# Fitting a nanobody to a VapC-family toxin

The target is a type II toxin-antitoxin system VapC family toxin from Cytophagales; the chain used may be one domain of it. The binder is a nanobody, a single antibody domain that grips mainly through three loops, CDR1 to CDR3. Both chains are numbered sequentially, so the nanobody numbers follow no antibody scheme.

Target sequence: MAAGYLSDTNTLIDYLSEKYPTQALEWLDGIYETEAAISVINQIEALGFNFENPEEEQKCLQFVDASVIYPLDDEVVSRTIQLRKQVKIKLPDAIVAATALVHDLQLISRNTADFNKISGLVVINPYELPQS

Starting design: QVQLVETGGGLVQPGGSLKLSCAASGSSRLLPIVGWYRQAPGKQRELVATMLGNSVIDSEDSVKGRFTISRDNAKNTVYLQMNSLKPEDTAVYYCNARHLVRSSIQYWGQGTQVTVSS

Predicted starting complex, target first:
Amino acid sequence: MAAGYLSDTNTLIDYLSEKYPTQALEWLDGIYETEAAISVINQIEALGFNFENPEEEQKCLQFVDASVIYPLDDEVVSRTIQLRKQVKIKLPDAIVAATALVHDLQLISRNTADFNKISGLVVINPYELPQS
Amino acid sequence: QVQLVETGGGLVQPGGSLKLSCAASGSSRLLPIVGWYRQAPGKQRELVATMLGNSVIDSEDSVKGRFTISRDNAKNTVYLQMNSLKPEDTAVYYCNARHLVRSSIQYWGQGTQVTVSS
Repeated sequence: MAAGYLSDTNTLIDYLSEKYPTQALEWLDGIYETEAAISVINQIEALGFNFENPEEEQKCLQFVDASVIYPLDDEVVSRTIQLRKQVKIKLPDAIVAATALVHDLQLISRNTADFNKISGLVVINPYELPQS
Repeated sequence: QVQLVETGGGLVQPGGSLKLSCAASGSSRLLPIVGWYRQAPGKQRELVATMLGNSVIDSEDSVKGRFTISRDNAKNTVYLQMNSLKPEDTAVYYCNARHLVRSSIQYWGQGTQVTVSS
């Protein structure tokens, strides 16, 4: 079974608004046909975002409703504490990274600078996909 | 790939009823926007009704109160209940499914003929 993916909030927003290059959109189309997975932090941030267009807000609601949402459970809490002792990282990002690590997921995020500090975390930026 | 197949069309007298069905095969998890369109001879294809998920989001004024769109997600099927049919409802009826996010991704059925005539 191929490794799973976890999407951060910026990935959701960029995908929902079709901001990525076509190659990246098609790559994400394939991933999201199988499963869209986010942390509860990403659910909160995405649905708390102030959309200017009501249609975009409805897209977000429907996308999140169709997603697997990983909770901030005891395992993720413990790993988040560990990460924050090891690297300087904001609490929401630490929770997202810990969620990916606990569940053996690859993180989809354009914010590679903050996440590259974390050992064992694979981060993929859709803006920077290898060309083939 | 998603394929849509409409059934349930036919000849009916004014005031009659028909129920159209649209079966989807080759499913996609992110096609929650479904709808019915119609095209009368010599006219452009026009919206009849659309749903997002299980909620009706648009319906053409001339069919409000007479036509009801619904869906059965377990069967991957969309329905159009047409009541109080009028000769002006005569058209080919098409089923449509649109991707939640990707504006360029949508699918059409081949259509089913509805004829309202005495």

Structures and outcomes alike are computed, not measured: each verdict on binding rests on how a structure prediction model scored the interface. Whether any of these designs really binds is unknown.

In the starting model, the nanobody sat across two helical stretches of the target, one around Y15 to T34 and the other around E55 to A66. From CDR1, S28 hydrogen-bonded to target E33. The side chain of R29 bonded to the backbone of Y32 and A66, while its own backbone bonded to E33. L30 lay against Y32 and F63. In CDR2, L52 rested on Q62. CDR3 did the most: L100 covered K59, Q62 and F63, V101 met Y15 and L16, R102 formed salt bridges with E18 and D29, and S103 bonded to E18 through both backbone and side chain.

## Step 1: S28->K + L52->I + S55->V

Relative to the parent, here the starting design, the predicted affinity of this binder for the target was lowered. The parent stayed as it was. In CDR2 the model looked richer: I52 reached Q58, K59 and Q62, and V55 gained Q58. In CDR1, K28 lost the serine's bond to E33, R29 lost its contact with the A66 backbone, and L30 came away from F63. The CDR1 losses probably outweighed the CDR2 gains.

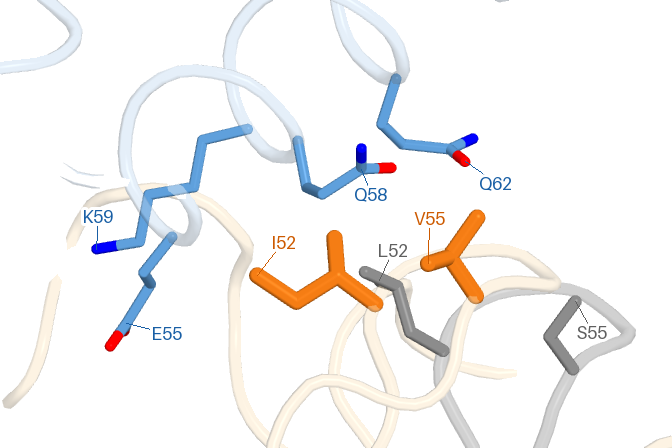
S28->K + L52->I + S55->V: close-up of I52 and V55 in orange, the old side chains in gray, and target E55, Q58, K59 and Q62 in blue. Here and below, any dashes link polar atoms that lie close in one sampled model; the text goes by what most predictions agree on, which may be fewer bonds.

## Step 2: S28->G + V101->E + R102->T

Affinity flag, as predicted: down, and by a wide margin. The parent was kept. The model no longer settled on a way for the two proteins to dock, so only the parent's contacts can be discussed. R102 had paired with the acidic E18 and D29. Threonine has no charge to offer them, and glutamate at 101 added a negative one close by, which probably made matters worse.

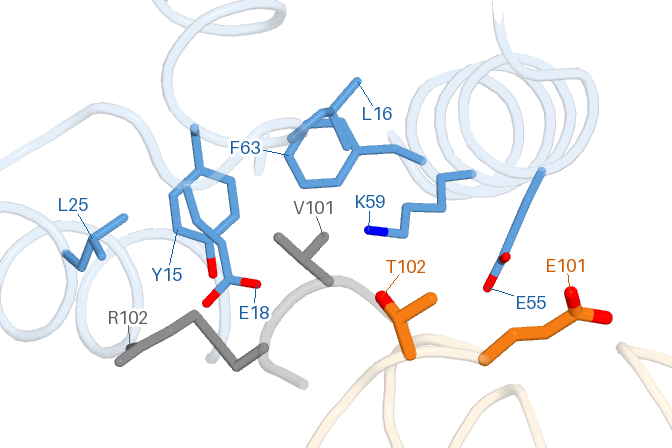
V101->E + R102->T, laid onto the earlier design's pose, with target Y15, L16, E18, L25, E55, K59 and F63.

## Step 3: L30->V + L100->E

The double mutant should bind the target far less avidly than the parent, by prediction, and it was dropped. Its placement on the target was not reliable. Both leucines had been covering F63, L30 together with Y32 and L100 together with K59 and Q62. A charged glutamate is a poor substitute for a greasy side chain against F63, which may be the larger problem, though the two changes were not separated.

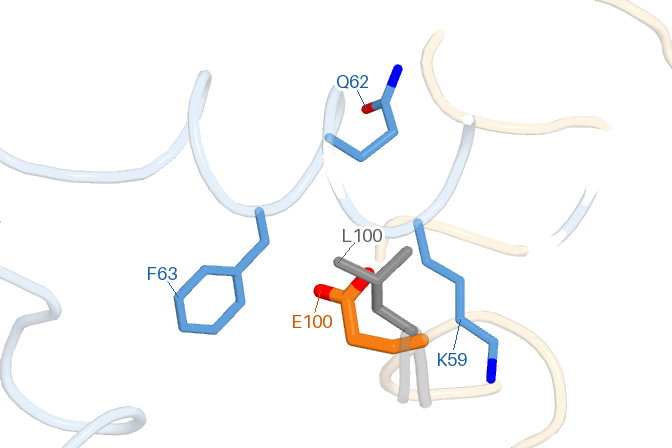
L100->E, laid onto the earlier design's pose, with target K59, Q62 and F63.

## Step 4: S28->A + R29->F + R102->Y

Relative to the parent, predicted affinity was lowered severely, and the parent stood. The model gave no dependable docking. Three polar contacts were at stake: S28 with E33, R29 with the Y32 and A66 backbone, and R102 with E18 and D29. Tyrosine is large and can hydrogen-bond, but it lacks the positive charge that R102 brought to two acids. That is a likely part of the failure.

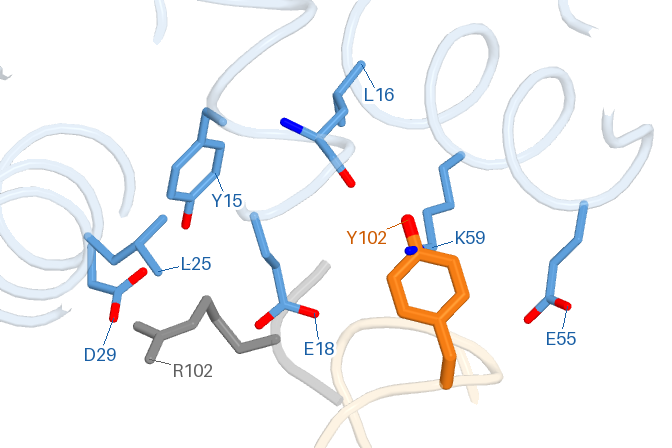
R102->Y, laid onto the earlier design's pose, with target Y15, L16, E18, L25, D29, E55 and K59.

## Step 5: G53->N + V101->F

Affinity flag, as predicted: sharply down. The parent was unchanged. In the parent, G53 had only grazed Q62, whereas V101 sat firmly on Y15 and L16. With both replaced, the complex could not be placed with confidence. Phenylalanine is nonpolar like valine but much bulkier, so it may simply have been too large for the site.

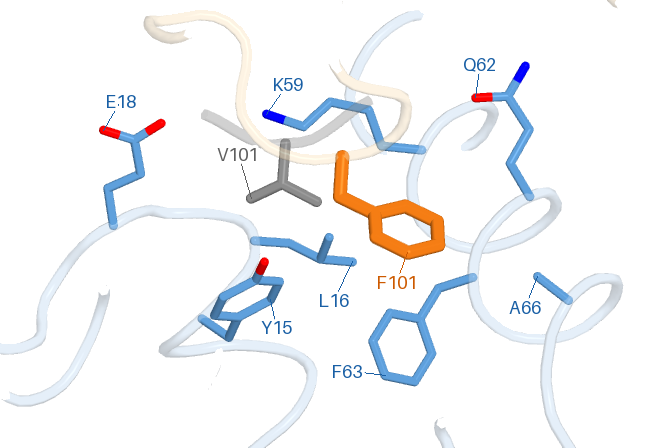
V101->F, with target Y15, L16, E18, K59, Q62, F63 and A66.

## Step 6: L100->I + R102->S

This mutant should bind the target far less avidly than the parent, according to the model, and was not carried forward. The predicted docking fell apart. Isoleucine keeps the oily character of L100, while serine removes both the charge and the length of R102. Losing the salt bridges to E18 and D29 is the likelier cause, but the pairing leaves L100->I under suspicion too.

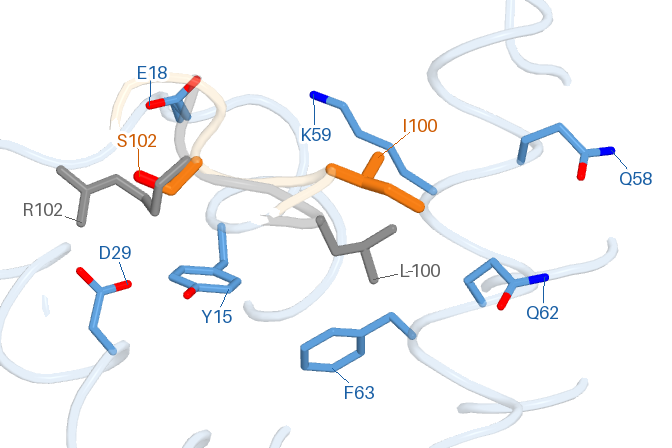
L100->I + R102->S, laid onto the earlier design's pose, with target Y15, E18, D29, Q58, K59, Q62 and F63.

## Step 7: L30->I + G53->D + I105->L

Relative to the parent, predicted affinity was greatly lowered, so the parent remained. No trustworthy arrangement emerged. L30 had been resting on Y32 and F63, while G53 and I105 made only glancing contact with Q62 and D29. Two of these changes swap one oily side chain for another of the same size, and the third adds a charge. The old contacts do not show which one did the damage.

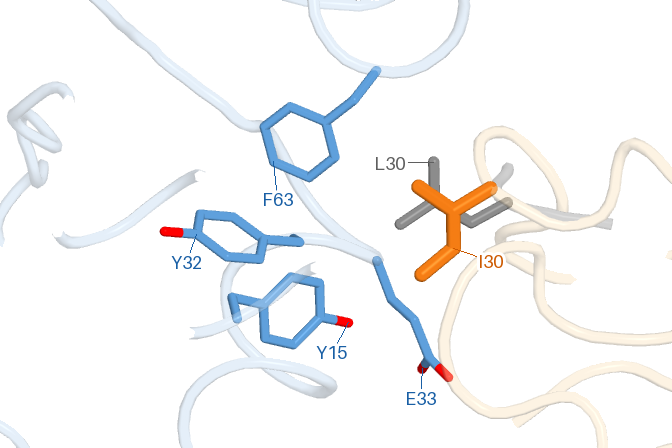
L30->I, with target Y15, Y32, E33 and F63.

## Step 8: S28->I + L30->R

Affinity flag, as predicted: far down. The parent held its place. The model lost its grip on the docking. Isoleucine cannot make the hydrogen bond that S28 gave to E33, and arginine put a long, charged side chain where L30 had lain against the aromatic rings of Y32 and F63. Each swap exchanged polar for nonpolar or the reverse, probably at odds with its surroundings.

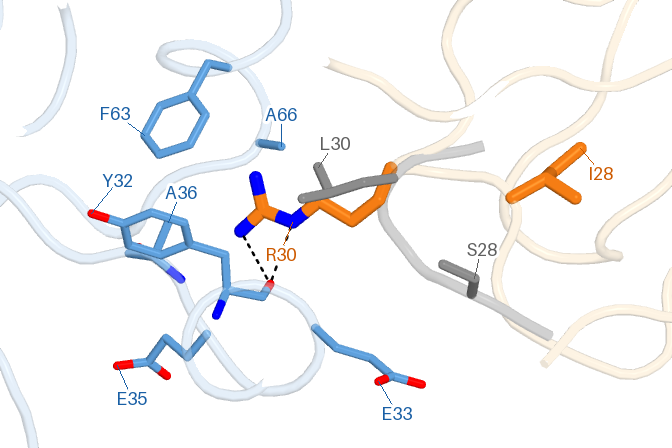
S28->I + L30->R, with target Y32, E33, E35, A36, F63 and A66.

## Step 9: R29->S + L52->I

The mutant should bind the target much less avidly than the parent, the model predicted, and it went no further. The complex had no well-defined pose. R29 had bonded to the backbone of Y32 and A66 and lain along E33. Serine is short and uncharged, so it probably could not span the same contacts. L52->I came along too, so its share is unknown.

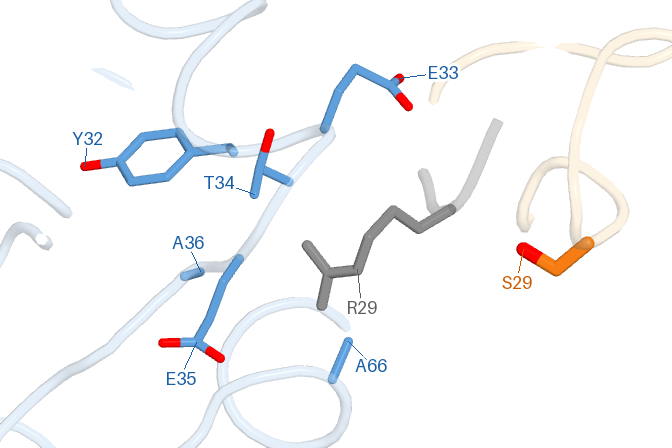
R29->S, laid onto the earlier design's pose, with target Y32, E33, T34, E35, A36 and A66.

## Step 10: G53->S + V101->L

Relative to the parent, predicted affinity was lowered by a large amount, and the parent was retained. Again the model could not place the binder. Leucine is only slightly larger than the valine that had met Y15 and L16, and serine is a small addition at G53. One reading is that V101 sits where there is little spare room, which would also suit the outcomes with glutamate and phenylalanine.

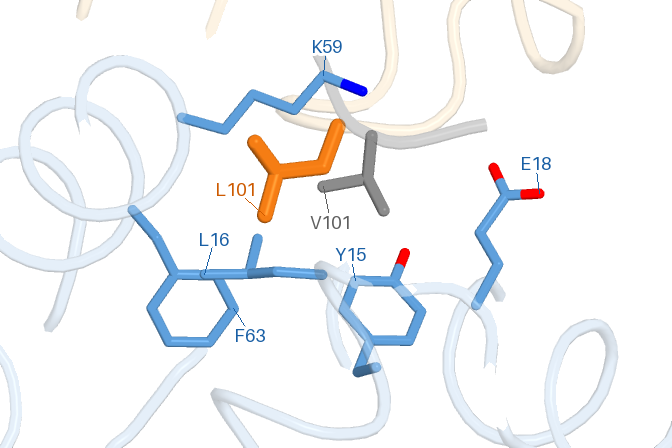
V101->L, with target Y15, L16, E18, K59 and F63.

## Step 11: P32->A + L52->I + S104->G

Affinity flag, as predicted: up. This design became the new parent. A32 now touched Q62, where P32 had made no steady contact, and I52 spread over Q58, K59 and Q62 instead of Q62 alone. Position 104 made no steady contact before or after. The wider nonpolar cover on the second helix probably helped, but the three changes were not tested apart.

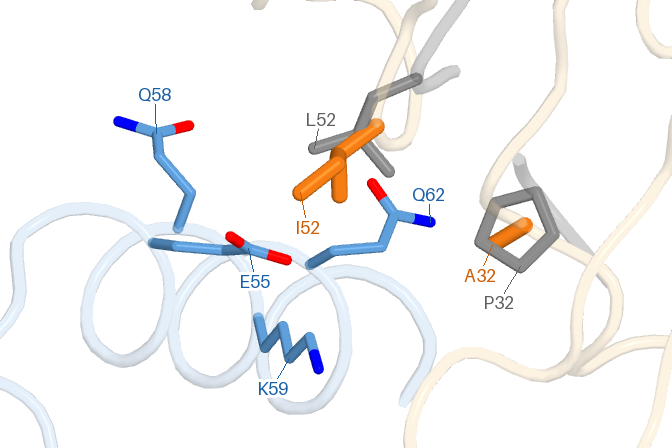
P32->A + L52->I, with target E55, Q58, K59 and Q62.

## Step 12: R29->F + I52->F

The mutant should bind the target about as avidly as the parent, by prediction, so the parent was kept. The pose shifted. F29 made no steady contact, and L30 left Y32 and F63. In exchange, F52 met Q62 and A66, L31 covered F63, S27 bonded to E33, and S28 moved its bond from the E33 side chain to the E33 backbone. The new contacts seem to have offset the lost ones.

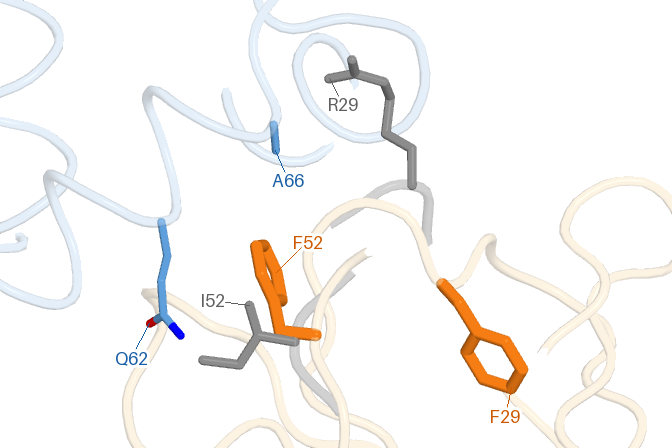
R29->F + I52->F, with the old binder laid onto the new pose and target Q62 and A66.

## Step 13: S28->L + S103->G

Relative to the parent, predicted affinity was lowered drastically, and the parent was unchanged. Leucine merely brushed E33, and G103 lost the side-chain bond to E18. The pose moved: S27 picked up a bond to E33 and L31 covered Y32 and F63, but R29 lost its bonds to the Y32 and A66 backbone. Neither leucine nor glycine has a side chain that can hydrogen-bond, which probably hurt beside two acids.

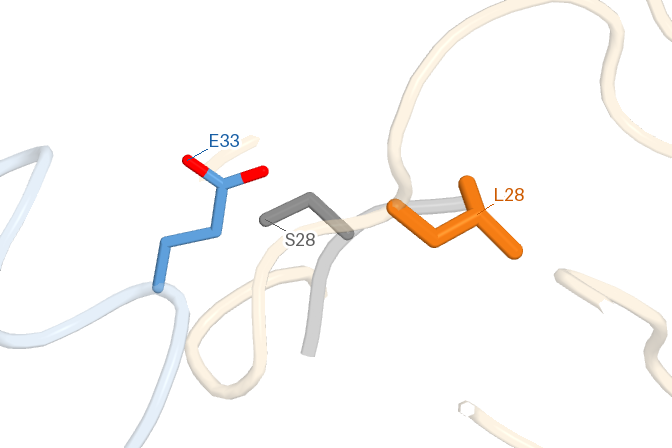
S28->L, with target E33.

## Step 14: R29->I + I52->T

Affinity flag, as predicted: steeply down. The parent stayed in place. I29 held nothing steadily, and T52 kept only Q62 of the three residues I52 had covered. The pose shifted, bringing S28 to the E33 backbone and L31 to Y32, while L30 left Y32 and F63. Threonine is more polar than isoleucine and probably made a weaker nonpolar contact.

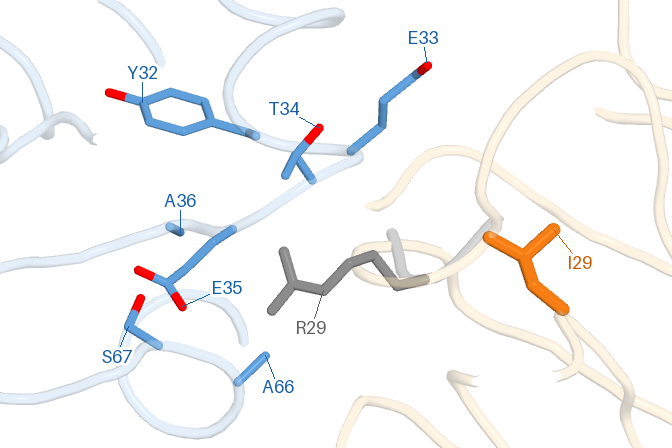
R29->I, with target Y32, E33, T34, E35, A36, A66 and S67.

## Step 15: N54->D + S55->V

This mutant should bind the target more avidly than the parent, the model predicted, and it became the new parent. V55 settled onto Q58, which S55 had only grazed. Position 54 did no more than skim Q62 with either residue. Valine offers more nonpolar surface than serine, a plausible source of the gain, although N54->D could also have contributed.

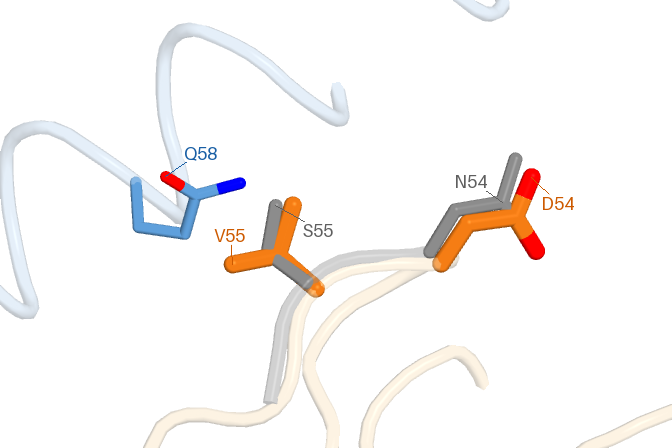
N54->D + S55->V, with target Q58.

## Step 16: R29->N + I52->Y + L100->D

Relative to the parent, predicted affinity was very much lowered, and the parent was kept. No stable docking was predicted. The changes touched all three loops: R29 at Y32, E33 and A66, I52 on Q58, K59 and Q62, and L100 on K59, Q62 and F63. Aspartate is small and charged, probably a bad match for F63, but the other two changes may share the blame.

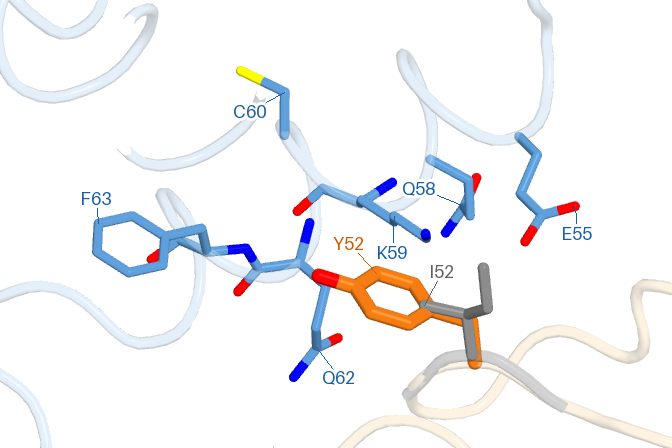
I52->Y, laid onto the earlier design's pose, with target E55, Q58, K59, C60, Q62 and F63.

## Step 17: R29->F + V55->I + G104->S

Affinity flag, as predicted: heavily down. The parent did not change. F29 lost the arginine's contacts, and I55 slipped off Q58 to graze Q62. Elsewhere, S28 lost E33, L30 lost Y32, and the S103 backbone lost its bond to E18. Phenylalanine cannot replace arginine's hydrogen bonds, and here little appeared in compensation. Position 104 touched nothing steadily with either residue.

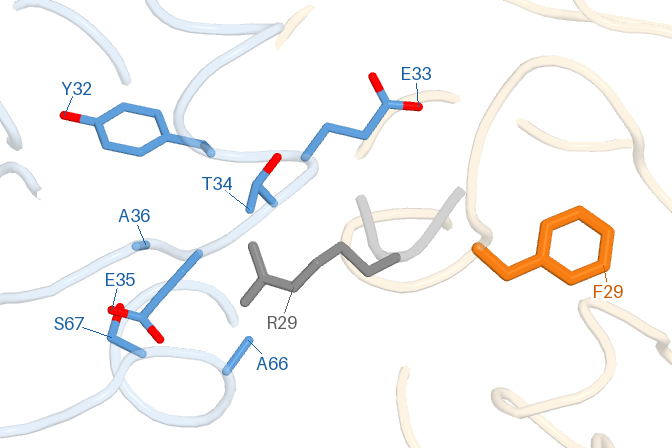
R29->F, with target Y32, E33, T34, E35, A36, A66 and S67.

## Step 18: L100->F + S103->Y

The mutant should bind the target less avidly than the parent, by prediction, and was set aside. F100 kept K59, Q62 and F63 and added L16. L30 also reached D29 and E33, and H99 bonded to D29. But Y103 only brushed E18, losing both of the serine's bonds, and V55 left Q58. The bulkier pair probably cost more in lost polar contact than it gained in surface.

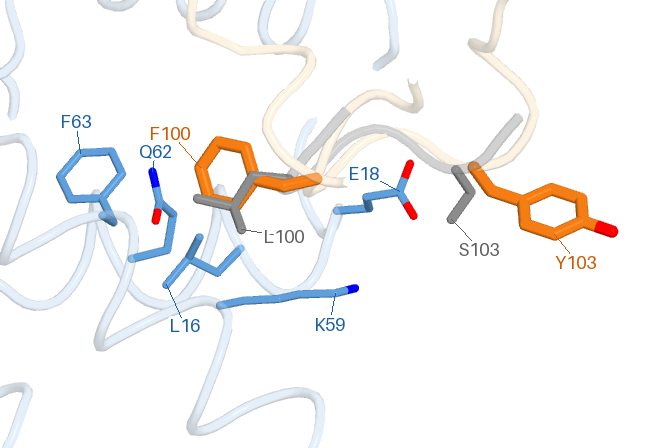
L100->F + S103->Y, with target L16, E18, K59, Q62 and F63.

## The best design

The best design was the parent from step 15, carrying P32->A, L52->I, N54->D, S55->V and S104->G. Its predicted binding was far better than the starting design's, with moderate confidence in the modelled interface.

Final design: QVQLVETGGGLVQPGGSLKLSCAASGSSRLLAIVGWYRQAPGKQRELVATMIGDVVIDSEDSVKGRFTISRDNAKNTVYLQMNSLKPEDTAVYYCNARHLVRSGIQYWGQGTQVTVSS

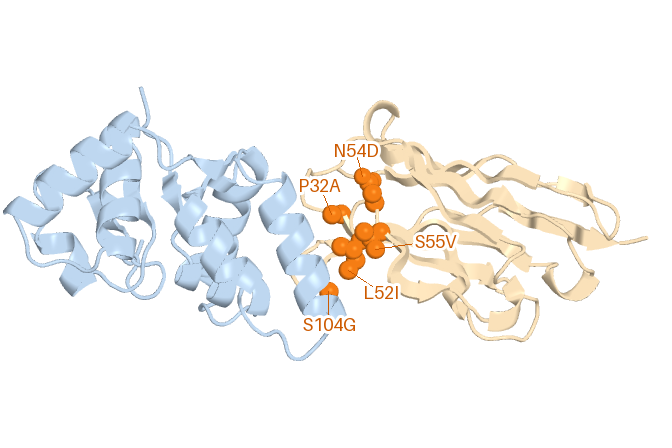
The whole final complex, with the target in pale blue, the binder in pale orange, and the side chains that differ from the start as orange spheres.

## What this target wants from a binder

The predictions favor a positive charge facing the acids E18 and D29. Arginine at 102 filled that role, and threonine, tyrosine and serine all appeared in failed combinations. Beside it, a small polar residue at 103 suits E18; glycine and tyrosine both lost bonds there.

F63 and its neighbors call for nonpolar cover. Leucine at 30 and 100 served best. Charged replacements did badly, but so did combinations with close relatives such as valine and isoleucine, so shape may matter as well as oiliness. At 101, facing Y15 and L16, valine is the safe choice, since every larger residue tried came with a collapse.

Around E33, a small hydrogen-bonding serine at 28 is favored; lysine, glycine, alanine, isoleucine and leucine all came in losing sets. Arginine at 29 is the better-supported choice, though phenylalanine was tolerated once, alongside phenylalanine at 52.

The second helix offered the room for improvement. Isoleucine at 52 and valine at 55 broadened the cover over Q58, K59 and Q62, but only paid off when the CDR1 contacts stayed intact. Alanine at 32, aspartate at 54 and glycine at 104 came with the gains without being tested alone. Glycine at 53 is best left alone, as every replacement came in a failed set, though always with a partner that might explain it.